The target is a sulfhydryl oxidase from pithoviruses.

Its sequence: MCDPISTDPKKFGCGVWFSIHMLARNCKKDSDEDNFISFMNMISQTIPCKRCREHCVRFMETHKMENFKGLIDNFGNRIGLFKWSVSIHNSVNLRLGKPLVNMSDAYMIYDADIMCQDKCGTD

Our starting minibinder: NFSWLIKFLSKIKNTKTRIMYYKYFIEAFDILTVLFKKKAKELAENGKSGEDLELAEQFEQMADELEEAKEELKEGLEEAEEEEKQ

The two are predicted to dock like this:
């Protein structure tokens, strides 16, 4: 499972989580949000581990992505699906006994400029 | 259908960040292509309804789109790596 704080390139197996967070972070309009929801539904149906898959399905049933559409902060950023993506990732981390990440830290991690401050591009 | 993503990545000014993002997305799309094609075959071979066949087609189409996007990301990665050398 990809750690949202980590920028270590050696964690290439976490690319799926990184992709999910980046796609959610960069929703700018309704169609972007609809595309993300469709894509995430497809990902959830293909998770190889049965227990992991069932966990994600239950999370998605109790935390409907559609309810997080169009949530815009005071600066015009669509933050809802990004918050949702961090929440589902943390629900999986909790199940696996891994560290959880608060929302503010996650939001900074997936800002392109911030990811380059200390360890960008090193092995 | 991932053209917006490729456009977004190409605009990242920091070359090291852009290289890192290309690599993460390439890895992710490679994994998801395999998983989606596997799901499509399972639905087509084991499905008993038109709904299952329709879903199989959706997974296969998305897998093709992911593979196409992955090749575009590889081109962007090559360009970014060349910039970093110069």

Every structure and binding outcome here is computed, and none is measured.

## Step 1: Positions 2 and 28

Phe2Asp/Ala28Leu is predicted to be strongly unfavorable for binding. In the starting binder, the loop residue Phe2 rests on the target's Phe39, while Ala28, in helix 2, sits against the target's Gly15 and Val16. The variant cannot be placed reliably, so we have no new contacts to read. Leucine may be too big and aspartate may suit an aromatic neighbor poorly, but we can't separate the two. The starting design remains our best so far, the incumbent.

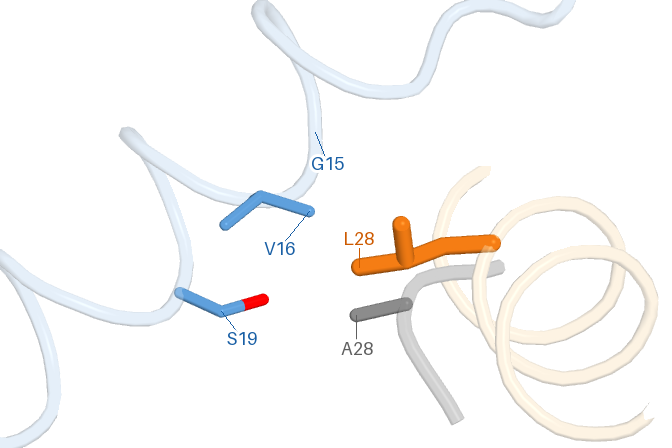
Ala28Leu beside the target's Gly15, Val16 and Ser19, with the old side chain gray, the new one orange and target residues blue. Throughout, dashed lines are the polar contacts of just the one model drawn; a bond that most other predictions lack is treated as absent in the text.

## Step 2: Position 31

Here's the takeaway for Ile31Leu: predicted binding holds steady. Isoleucine, on helix 2, only grazes the target's Val16, and leucine grazes both Val16 and Phe12. Exchanging similar hydrophobic side chains at so light a contact seems to matter little, and we keep the incumbent.

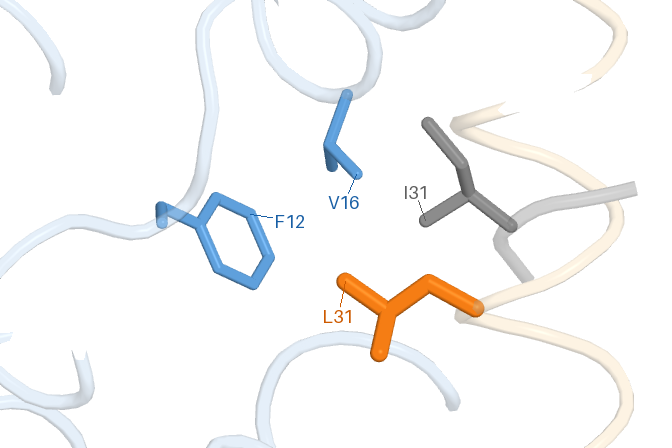
Ile31Leu near the target's Phe12 and Val16.

## Step 3: Position 28

With Ala28Val, the binder likely ranks far below the incumbent. Alanine nestles against the target's Gly15 and Val16, whereas valine only brushes Gly15 and Ser19. The binder's Leu32 also loses the target's Val16 and Ile43, and its Leu66 loses the target's Phe39. Glycine lets a helix approach very closely, so a branched side chain here probably wedges the surfaces apart. Alanine stays.

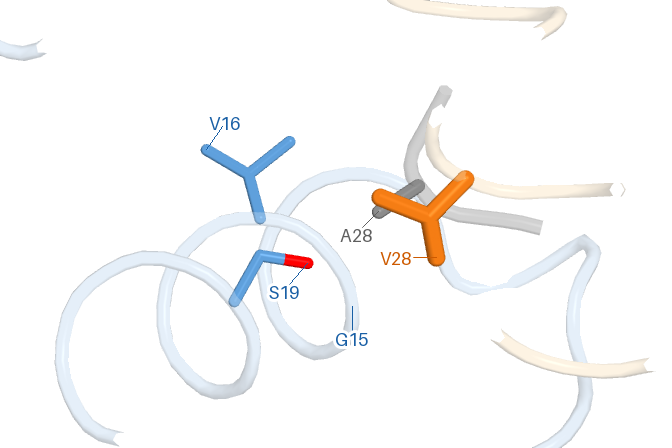
Ala28Val with the target's Gly15, Val16 and Ser19.

## Step 4: Position 59

For Phe59Ala, the computed effect on binding is unfavorable. From helix 3, phenylalanine spans the target's Met42, Gln45 and Thr46, while alanine reaches only Met42. The binder's Phe36 and Leu66 also come off the target's Phe39. New contacts with the target's Leu23 and Ser38 apparently don't make up for the missing ring, so we retain it.

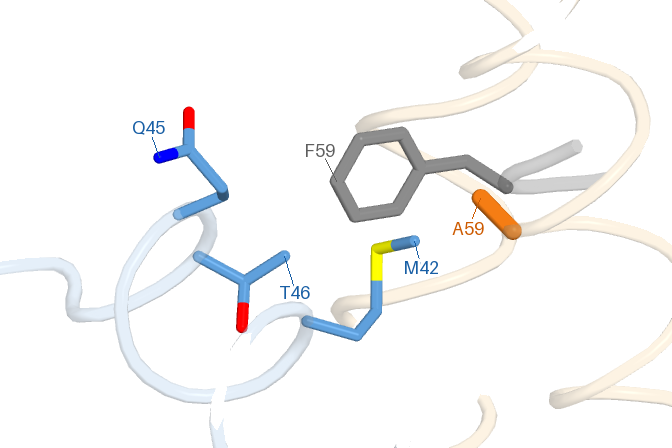
Phe59Ala beside the target's Met42, Gln45 and Thr46.

## Step 5: Positions 28 and 35

Ala28Tyr/Leu35Ser is highly unfavorable for modelled binding. Beforehand, these helix 2 residues both meet the target, alanine at Gly15 and Val16 and leucine at Pro48. Afterward, there is no dependable pose. Crowding by tyrosine would fit what we saw with valine, though serine may contribute. We keep neither change.

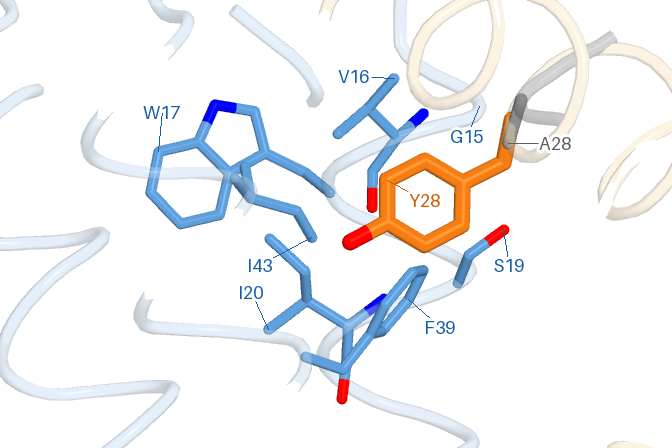
Ala28Tyr laid onto the earlier design's pose, among target residues including Gly15, Val16 and Ser19.

## Step 6: Position 16

The takeaway for Lys16His is that expected binding stays level. Neither side chain makes a consistent target contact from this spot on helix 2, which may be why the swap goes unnoticed. The incumbent stands.

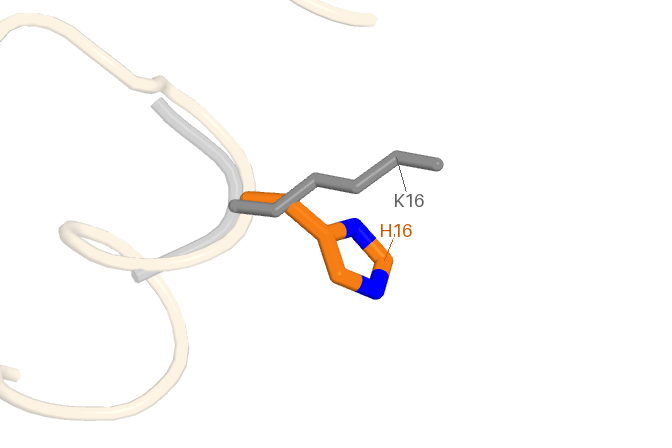
Lys16His, with the old binder laid onto the new pose and no target residue near enough to draw.

## Step 7: Positions 2 and 27

With Phe2Leu/Glu27Lys, the design is predicted to bind far less well than the incumbent. Leucine loses the loop's hold on the target's Phe39, and the binder's Met62 leaves that ring too. On helix 2, glutamate skims the target's Lys11 and Phe12, while lysine settles against its Pro4 and Ile5. The lost hydrophobic packing could be costly, but so could the charge reversal. Both changes are dropped.

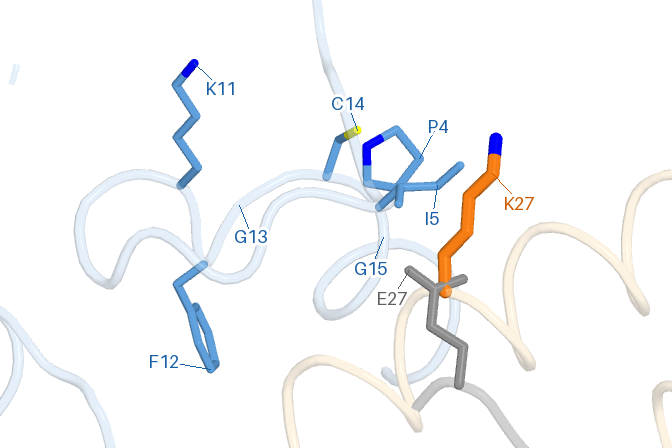
Glu27Lys among target residues including Pro4, Ile5, Lys11 and Phe12.

## Step 8: Position 35

The predicted effect of Leu35Asn on binding is favorable. Leucine, on helix 2, leans on Pro48 in a target loop, whereas asparagine only lightly touches the target's Thr46 and Pro48. A polar side chain may be comfortable here, but the contacts don't explain the gain. This becomes the incumbent.

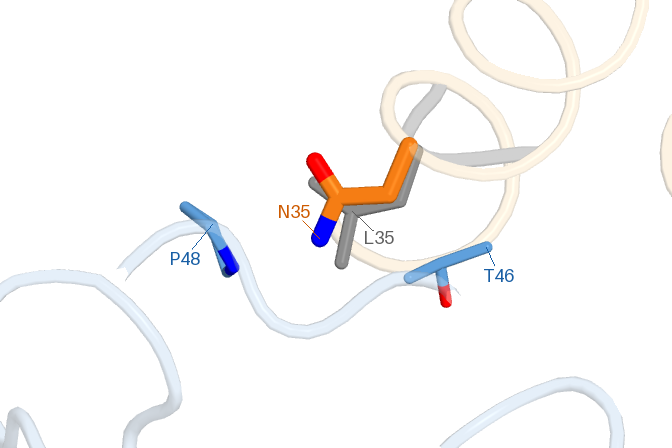
Leu35Asn next to the target's Thr46 and Pro48.

## Step 9: Position 20

Met20Phe is expected to be very unfavorable for binding. This helix 2 methionine has no stable target contact in the incumbent, yet with phenylalanine no trustworthy pose emerges. A rigid ring might not fit where a flexible chain does, although the contacts can't tell us. Methionine stays.

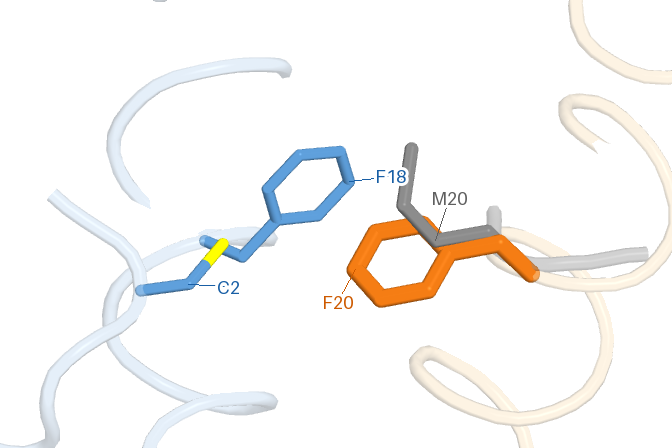
Met20Phe laid onto the earlier design's pose, near the target's Cys2 and Phe18.

## Step 10: Positions 21 and 24

Here's the takeaway for Tyr21Val/Tyr24Phe: modelled binding deteriorates sharply. Both helix 2 tyrosines lie against the target's Phe18, with Tyr24 also covering the target's Cys14 and Gly15. The variant sits differently, with valine on Gly15 and phenylalanine on Cys14 and Gly15. Leaving Phe18 plausibly hurts, but we can't blame either change alone, and we discard the pair.

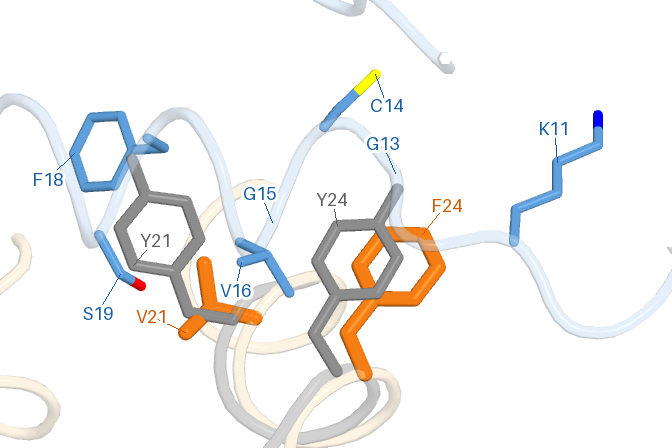
Tyr21Val/Tyr24Phe, with the old binder laid onto the new pose, near target residues including Cys14, Gly15 and Phe18.

## Step 11: Position 24

With Tyr24Met, the binder likely falls below the incumbent. Methionine keeps the target's Phe18 and reaches its Cys2, but gives up Cys14 and Gly15. The broad tyrosine ring seems to cover this patch better, so it remains.

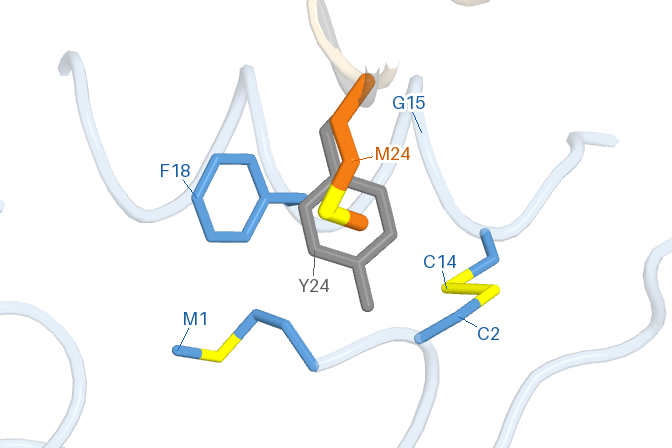
Tyr24Met with target residues including Cys2, Cys14, Gly15 and Phe18.

## Step 12: Position 21

For Tyr21Phe, the modelled effect on binding is unfavorable. Phenylalanine preserves tyrosine's contact with the target's Phe18 and adds the target's Met115, so contacts alone don't account for the decline. Only a hydroxyl is removed, which suggests that this position prefers some polarity. We stay with the incumbent.

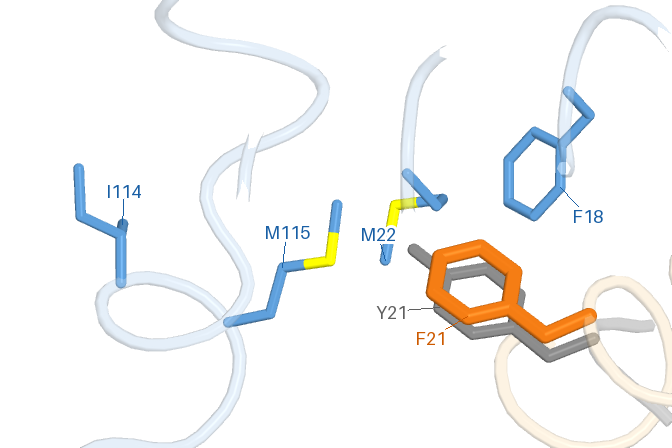
Tyr21Phe near the target's Phe18, Met22, Ile114 and Met115.

## Step 13: Positions 21 and 58

Tyr21Asn/Gln58Lys is favorable for predicted binding. Asparagine still meets the target's Phe18, and on helix 3, lysine just brushes the target's Met42, as glutamine does. Elsewhere, the binder's Phe8, Thr17 and Met20 gain the target's Asn26, Met115 and Phe18, respectively, while the binder's Phe25 leaves Phe18. A smaller polar residue at 21 may let its neighbors settle in, but neither change is tested alone. Both join Asn35 in the new incumbent.

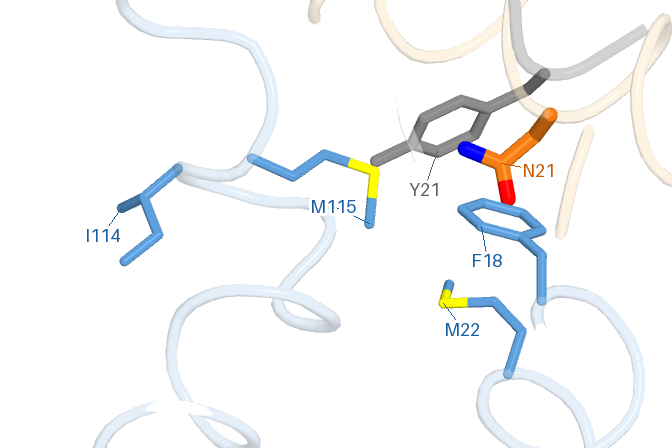
Tyr21Asn near the target's Phe18, Met22, Ile114 and Met115.

## Step 14: Position 35

Our takeaway for Asn35Leu: computed binding holds about steady. Leucine rests on the target's Pro48 again, replacing asparagine's glancing contacts with Thr46 and Pro48. Asparagine's earlier advantage may therefore depend on the surrounding sequence. The incumbent keeps Asn35.

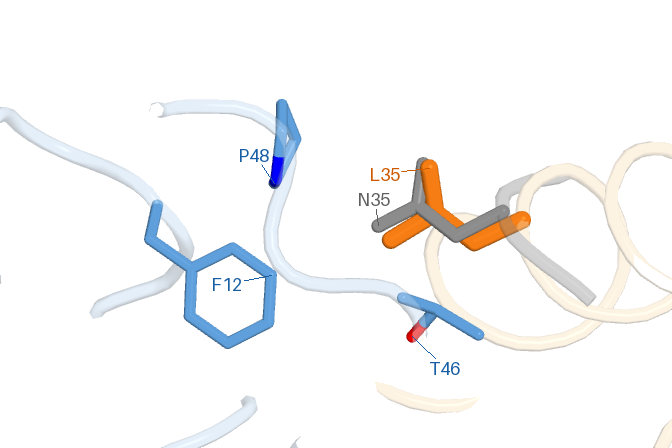
Asn35Leu beside the target's Phe12, Thr46 and Pro48.

## Step 15: Position 8

With Phe8Asn, the binder likely ranks alongside the incumbent. Phenylalanine, in helix 1, lies on the target's Met22 and Asn26, while asparagine only skims its Met115. The pose shifts: the binder's Phe25 regains the target's Phe18, and the binder's Thr17 and Met20 lose Met115. These trades may roughly cancel, and the change isn't adopted.

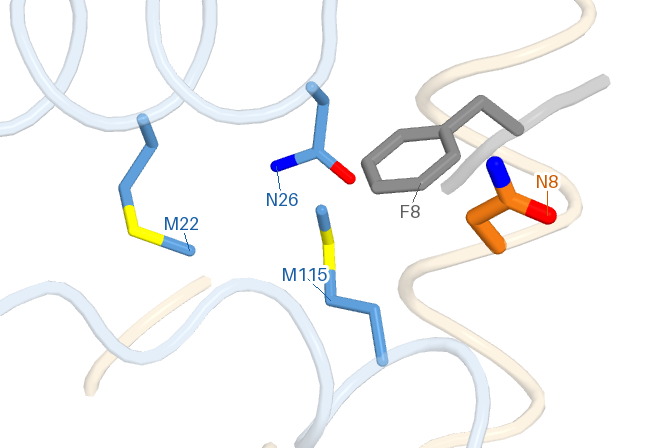
Phe8Asn with the target's Met22, Asn26 and Met115.

## Step 16: Position 62

The expected effect of Met62His on binding is essentially null. Methionine reaches from helix 3 to the target's Phe39 and Met42, while histidine finds no lasting partner. The binder's Phe2 and Phe36 lose Phe39, and Phe36 also loses the target's Ile43. Possibly in compensation, the binder's Phe2, Trp4 and Phe8 pick up the target's Met42, Asn35 and Leu23, respectively. We keep methionine.

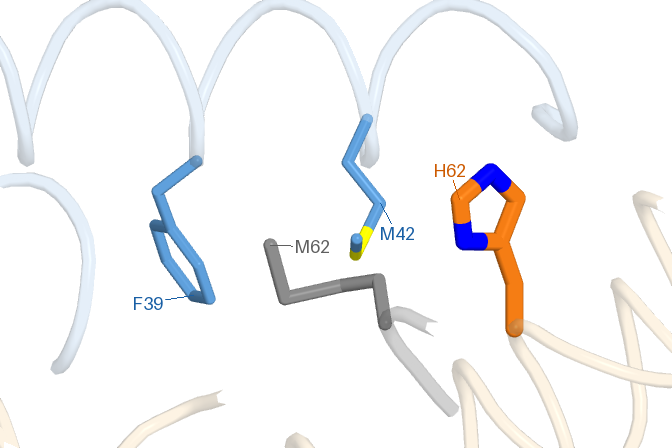
Met62His beside the target's Phe39 and Met42.

## Step 17: Position 4

Trp4Ser is predicted to be neutral for binding. Tryptophan, in helix 1, covers the target's Leu23 and Asn26, and serine scarcely reaches Asn26. That packing appears dispensable despite the ring's size. The incumbent is unchanged.

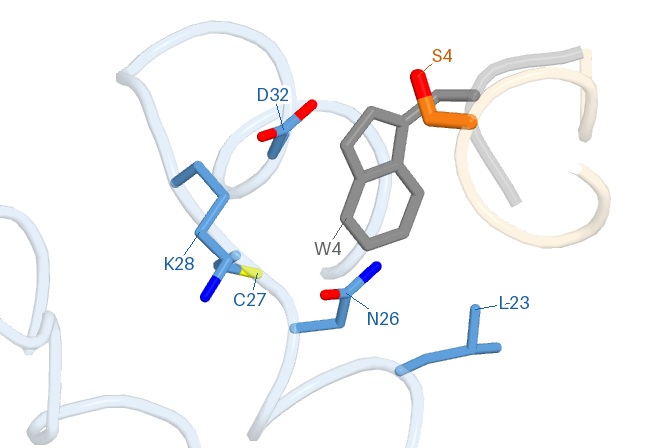
Trp4Ser near target residues including Leu23 and Asn26.

## What this target wants

The best design overall comes from step 13. It carries Tyr21Asn/Leu35Asn/Gln58Lys and is predicted to bind better than the start, with a confidently modelled interface.

Its sequence: NFSWLIKFLSKIKNTKTRIMNYKYFIEAFDILTVNFKKKAKELAENGKSGEDLELAEKFEQMADELEEAKEELKEGLEEAEEEEKQ

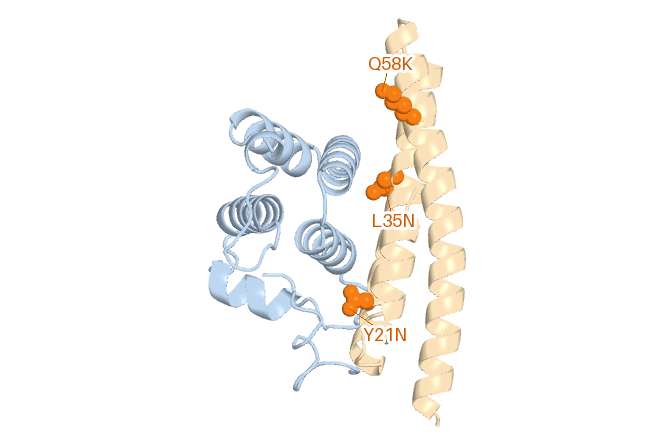
The whole final complex, with the target pale blue, the binder pale orange and side chains that differ from the start as orange spheres.

The predictions favor a largely hydrophobic face centered on the binder's helix 2. They prefer a small alanine at 28 against the target's Gly15 and Val16, tyrosine at 24 over the target's Gly15 and Phe18, and, on helix 3, phenylalanine at 59 across the target's Met42, Gln45 and Thr46. The binder's Phe25, Leu32 and Phe36 supply further hydrophobic packing, though no step changes them.

Polar side chains have a place too. Asparagine at binder position 21 is favored together with lysine at 58, and asparagine at 35 helps in one background and ties in another. The binder's Trp4, Phe8 and Met62 each tolerate a polar replacement, taken singly.

The predictions steer us away from bulk at binder position 28, phenylalanine at 20 or 21, and removing the rings at 24 or 59. They also disfavor Phe2Leu/Glu27Lys and Tyr21Val/Tyr24Phe as pairs. Above all, they favor leaving helix 2 room to lie close against the target's Gly15.